Swapping residues in a nanobody against a VOC domain-containing protein

The target is a VOC domain-containing protein: MSRATRITHVATVGIRVADQRKATEFYVGELGFEVRRDVPFGGGRWIEVAPPGATTTVALVPEGVPGGIRLATRDADADHADLRARGVDADAEVLRTGPGVPHMFAVRDPDGNDLIVVESS

The starting nanobody, numbered sequentially rather than by an antibody scheme: QWQLVESGGGLVQAGGSLRLSCTASGFTFSNLEVGWYRQTAGNEREWVAFITSGGSTNYADSVKGRFTISRDNAKNTVYLQMNSLKPEDTAVYYCATYFLRLQVGVSWGQGTPVTVSS

Backbone model:
Amino acid sequence: MSRATRITHVATVGIRVADQRKATEFYVGELGFEVRRDVPFGGGRWIEVAPPGATTTVALVPEGVPGGIRLATRDADADHADLRARGVDADAEVLRTGPGVPHMFAVRDPDGNDLIVVESS
Amino acid sequence: QWQLVESGGGLVQAGGSLRLSCTASGFTFSNLEVGWYRQTAGNEREWVAFITSGGSTNYADSVKGRFTISRDNAKNTVYLQMNSLKPEDTAVYYCATYFLRLQVGVSWGQGTPVTVSS
């Protein structure tokens, strides 16, 4: 039986927020999530929150940064080749920038939503 | 190998000007977003300015009105024009590029030091 992809789980779900501080206060204070990541990004911050123990995170995506869903794969290059061969609307190339940055590419679903396929260790 | 090279830093008196450059090699800036950051010893990097692939700009409040970011896609280069420099602008300046649709940013350069004397 052929494997469709090597995607193992949804890594991150992006939610567009107007005010990252207010959103963080809601997810942490009202829903009991914890901050999993809070780093400089572009002209602002990249913030991810999740319930304690959860693998999948919610990214609090600021205005001006595209939202989307990050899908974890065991092998981004193999998935890219297979998806391109099937005629899926995937980026022409896998991003391979060097150590510390996982291989990744985007695909479009039939409605034009971006899905980011990112290699996980 | 993909590289970002920052240049143009130096020593300048308060009130003076410098122009920093960030040149990419091994890849093309023209469809990418670029940011400038600065760092003083013992502190985290501070965002300074950002330019989109379409040319829209944004600045940290501490530099707004004094600094201008621009791009020259033909030279694969982004500039930071720094006017009315203050001693608090003293830092090592780094550029970073962003693949926003992939939600990832990368920086490979060594930075360019700027010292503003009072």

All structures and binding effects described here are predicted by computer; none has been measured.

1. Swapping valine 104 to tryptophan and glycine 105 to isoleucine in the nanobody's CDR3 loop makes predicted affinity fall relative to the starting design, our first reference. There, Val104 rests on the target's Met104, and Gly105 grazes the target's Phe41. The variant cannot be placed reliably, perhaps because there is too little room for the added bulk.

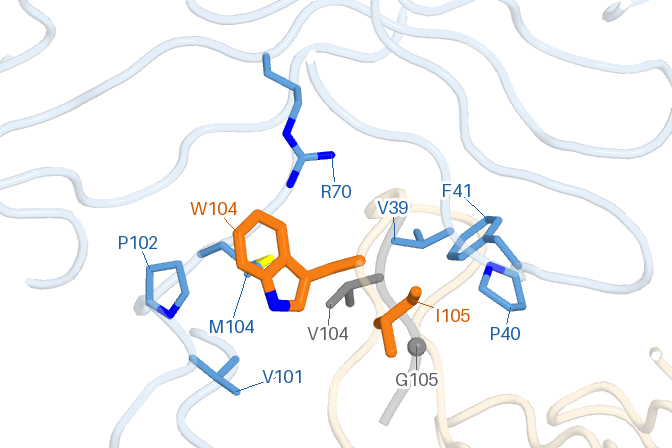
Valine 104 to tryptophan and glycine 105 to isoleucine, with old side chains in gray, new ones in orange, and target residues, including Phe41 and Met104, in blue. In every panel, a dashed line is a polar contact in that particular model; the discussion ignores those that don't recur across predictions.

2. With tyrosine 98 to leucine and glycine 105 to lysine, the modelled interaction gets much weaker. Tyr98 lies against the target's Phe41 and Gly42 in the reference, whereas this design has no dependable binding position. Losing the ring could be responsible, as could adding a charge near a hydrophobic residue.

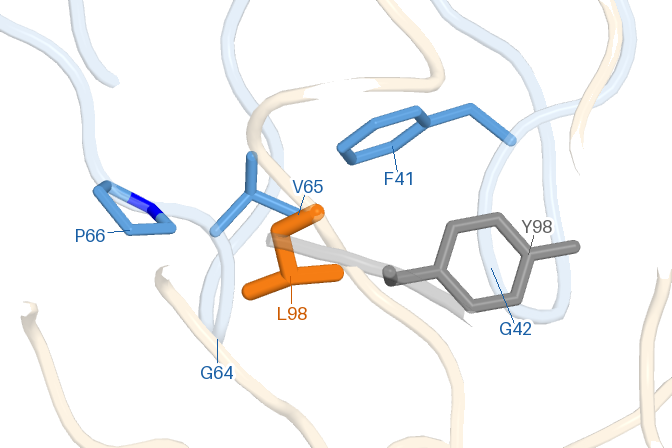
Tyrosine 98 to leucine, with target Phe41 and Gly42.

3. Phenylalanine 99 to threonine and arginine 101 to aspartate have a strongly negative predicted effect. Phe99 touches the target's Leu95, while Arg101 forms salt bridges with the target's Asp91 and Asp114, despite the like charge of target Arg108 nearby. The new complex is uncertain, but an aspartate facing two other aspartates would plausibly be repelled.

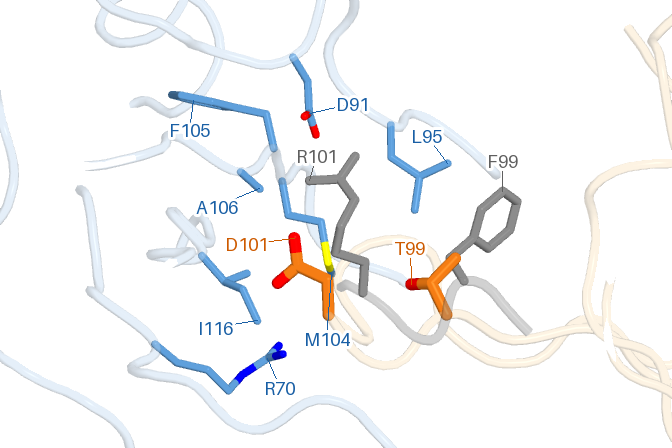
Phenylalanine 99 to threonine and arginine 101 to aspartate, overlaid on the reference pose with target Asp91 and Leu95.

4. This design changes tyrosine 98 to glycine and glycine 105 to proline, and predicted affinity falls sharply. No trustworthy arrangement emerges. Glycine removes the side chain that met the target's Phe41 and Gly42, and proline restricts the backbone, so either swap might also reshape CDR3.

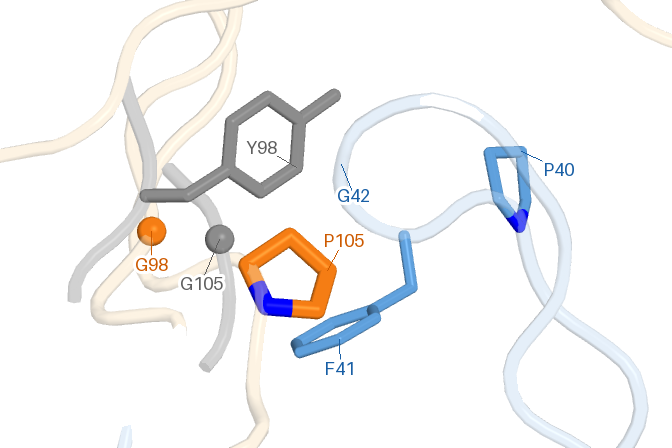
Tyrosine 98 to glycine and glycine 105 to proline, with target Pro40, Phe41 and Gly42.

5. Pairing tyrosine 98 to serine with glutamine 103 to methionine makes the modelled interaction far weaker. In the reference, Gln103 sits against the target's Trp46 and Ile116 and hydrogen-bonds to the backbone of its Pro66. Methionine lacks the amide for that bond, and serine lacks the ring of Tyr98. Either loss might explain why the variant finds no clear fit.

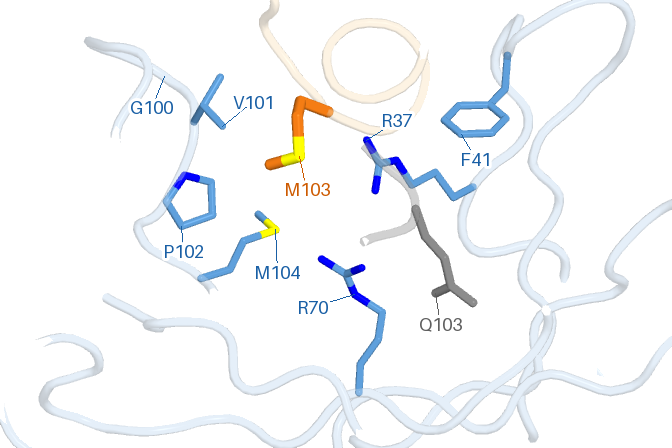
Glutamine 103 to methionine, overlaid on the reference pose with target Phe41, Arg70 and Met104.

6. For leucine 100 to phenylalanine and arginine 101 to serine, the predicted effect is large and negative. Leu100 normally contacts the target's Phe41, but the model is too uncertain to show whether a ring could do the same. Serine cannot replace the arginine's salt bridges, which makes it a reasonable suspect.

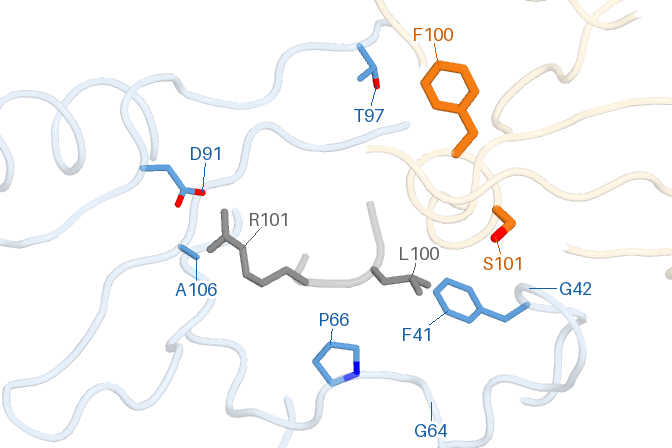
Leucine 100 to phenylalanine and arginine 101 to serine, overlaid on the reference pose with target Phe41 and Asp91.

7. On its own, phenylalanine 99 to asparagine leaves predicted affinity about level. The contact with the target's Leu95 goes, and Asn99 only brushes the target's Phe41. A large hydrophobic side chain therefore seems dispensable here, which points suspicion in design 3 toward the charge reversal. The starting design remains the reference.

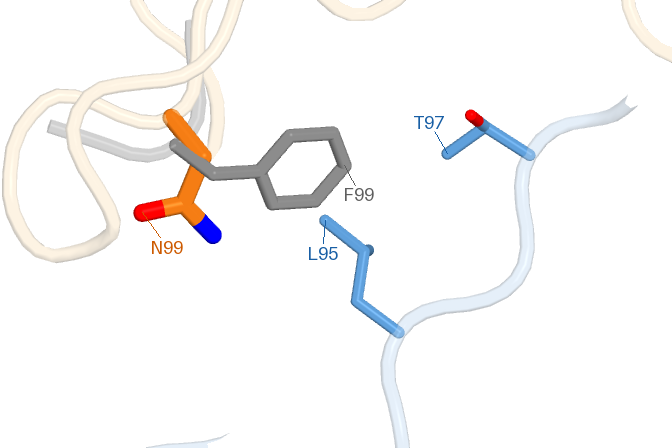
Phenylalanine 99 to asparagine, with target Leu95 and Thr97.

8. With the single swap of glycine 105 to methionine, predicted affinity rises. Met105 settles against the target's Phe41, which glycine hardly reached, and its flexible, nonpolar side chain probably suits that ring. Contacts with the target's Gly42 shift too: the nanobody's Trp47 now touches it, Phe50 lets go, and Tyr98 gains a hydrogen bond to its backbone. This design becomes the reference.

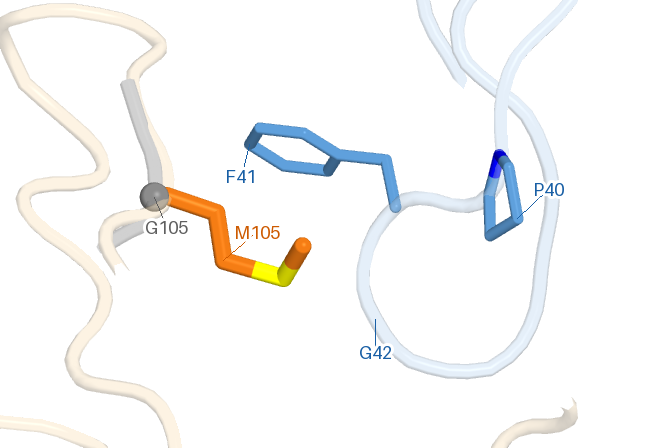
Glycine 105 to methionine, with target Pro40, Phe41 and Gly42.

9. Changing tyrosine 98 to threonine and glutamine 103 to phenylalanine sends predicted affinity steeply down. The old side chains hydrogen-bond to the target's backbone at Gly42 and Pro66, respectively, and the new ones cannot be located with confidence. Threonine may be too short to do the tyrosine's job, and phenylalanine has no polar group to offer.

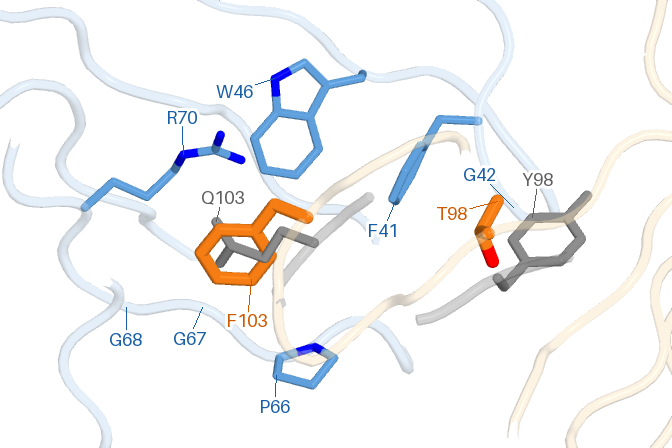
Tyrosine 98 to threonine and glutamine 103 to phenylalanine, with target Phe41, Gly42, Trp46 and Pro66.

10. The modelled interaction gets much weaker with leucine 102 to glutamate and methionine 105 to leucine. Leu102 nestles among the target's Leu95, Met104, Phe105, Ala106 and Ile116, with its backbone hydrogen-bonded to the target's Arg70. The variant has no well-defined docking position. Burying a charge in that hydrophobic patch looks costlier than the mild swap at 105, though the two are not tested separately.

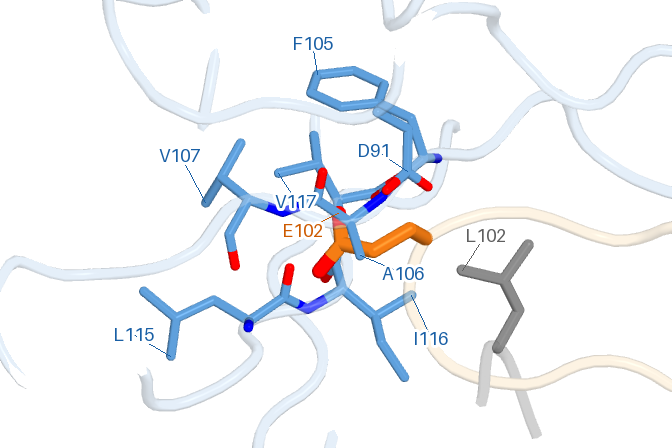
Leucine 102 to glutamate, overlaid on the reference pose with target Phe105, Ala106 and Ile116.

11. Arginine 101 to leucine plus glutamine 103 to tyrosine has a heavily negative predicted effect. These swaps remove the charge that pairs with the target's Asp91 and the amide that bonds to its Pro66. With no reliable structure for the variant, their shares of the loss are unclear.

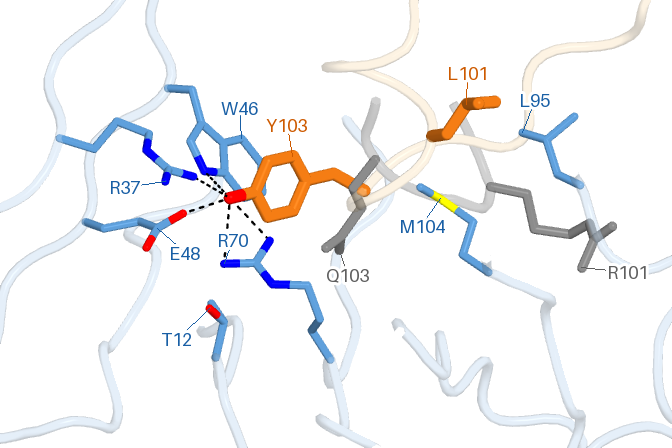
Arginine 101 to leucine and glutamine 103 to tyrosine, with target Trp46, Arg70 and Leu95.

12. After swapping leucine 100 to serine and glutamine 103 to leucine, predicted affinity falls a long way. Ser100 loses touch with the target's Phe41. Leu103 reaches that ring and still meets the target's Trp46 and Ile116, but makes no hydrogen bond to its Pro66. The target's Gly42 also loses its contact with Trp47 and its bond to Tyr98, while the nanobody's Val106 picks up target Thr97. The new packing apparently cannot offset these losses.

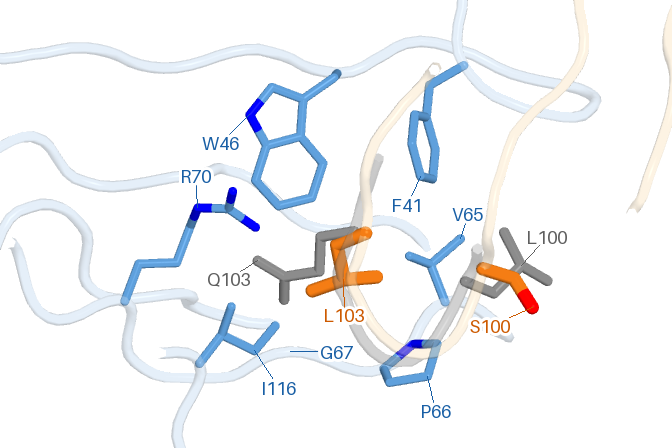
Leucine 100 to serine and glutamine 103 to leucine, with target Phe41, Trp46, Pro66 and Ile116.

13. Arginine 101 to serine, now alone, makes the modelled interaction far weaker. In the reference, Arg101 forms a salt bridge with the target's Asp91 and leans on its Asp114; with serine, no convincing complex forms. This swap could be enough to account for design 6.

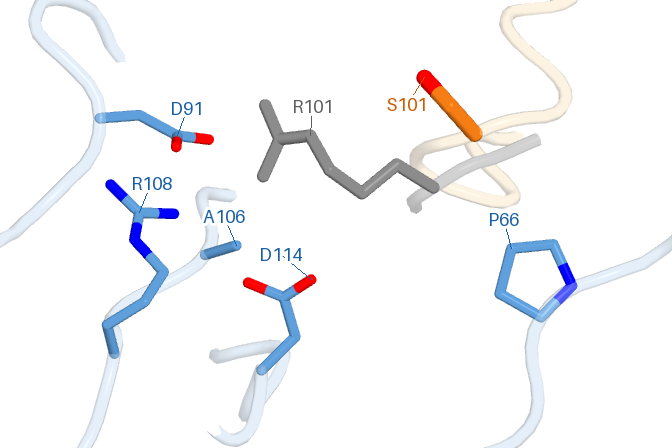
Arginine 101 to serine, overlaid on the reference pose with target Asp91, Arg108 and Asp114.

14. With arginine 101 to phenylalanine, predicted affinity again falls sharply. The binding geometry is unresolved, but a large neutral residue fails just as a small one does. That suggests the target's aspartates call for positive charge rather than mere bulk.

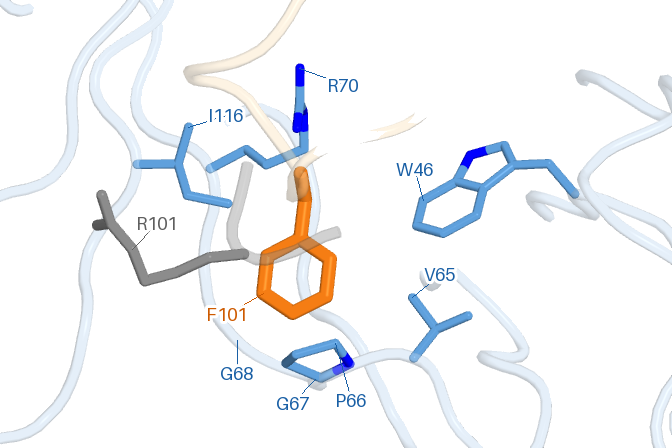
Arginine 101 to phenylalanine, with target Trp46, Pro66 and Arg70.

15. Threonine 52 to tyrosine, in CDR2, and tyrosine 98 to phenylalanine together have a positive predicted effect. Thr52 had no lasting contact, whereas the longer Tyr52 reaches the target's Gly64. Phe98 gives up the hydrogen bond but stays against the target's Phe41 and Gly42, suggesting that the ring matters more than the hydroxyl. The nanobody's Phe50, Leu100 and Val106 gain contacts with target Gly42, Val65 and Thr97, respectively, while its Trp47, Val106 and Trp108 part from target Gly42, Val101 and Thr97. Neither swap can take sole credit, and both enter the reference.

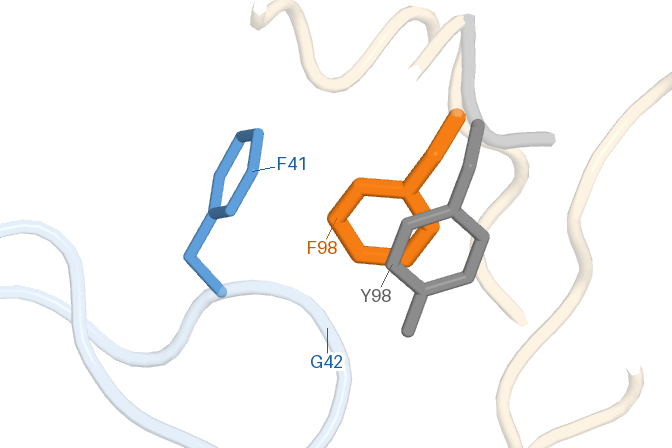
Tyrosine 98 to phenylalanine, with target Phe41 and Gly42.

16. With valine 34 to asparagine, in CDR1, and phenylalanine 99 to methionine, the modelled interaction gets stronger. Position 34 has no consistent contact before or after, and Met99 only skims the target's Leu95, where Phe99 had rested. The contacts do not explain the gain. Both swaps are kept.

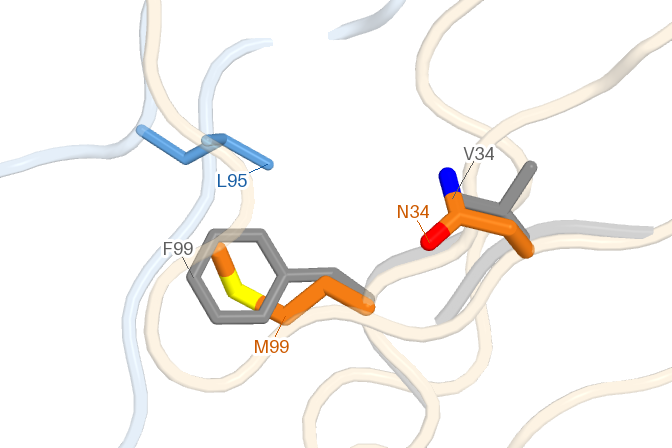
Valine 34 to asparagine and phenylalanine 99 to methionine, with target Leu95.

Design 16 is the best overall, with a confidently modelled interface and predicted affinity far above the start. It carries Asn34, Tyr52, Phe98, Met99 and Met105: QWQLVESGGGLVQAGGSLRLSCTASGFTFSNLENGWYRQTAGNEREWVAFIYSGGSTNYADSVKGRFTISRDNAKNTVYLQMNSLKPEDTAVYYCATFMLRLQVMVSWGQGTPVTVSS

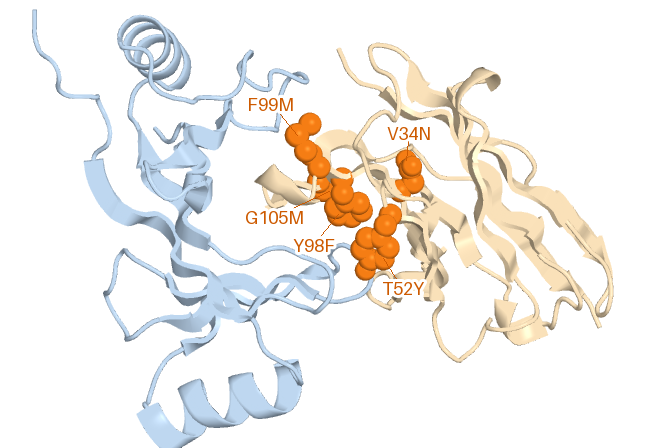
The whole final complex, with the target in pale blue, the nanobody in pale orange, and side chains that differ from the start as orange spheres.

The predictions favor a binder that grips this target mainly through CDR3. The clearest preference is for arginine at 101, opposite the target's Asp91. Paired swaps suggest keeping an aromatic ring at 98 and a hydrophobic side chain at 100 against the target's Phe41, leucine at 102 in the patch around target Ala106 and Ile116, and glutamine at 103 for its bond to target Pro66. In the final model, the framework adds support, with Trp2 on target Leu95 and Thr97, Tyr37 bonded to target Gly42, and Glu44 paired with target Arg45.

Methionine at 105 is the only swap shown to raise predicted affinity by itself, although it is not among the final model's main contacts. Tyrosine at 52 and asparagine at 34 are supported only as members of pairs, and position 99 appears tolerant. The predictions argue against a neutral or acidic residue at 101 and, less directly, against losing the ring at 98, putting a charge at 102, replacing the amide at 103, or enlarging 104 and 105 together.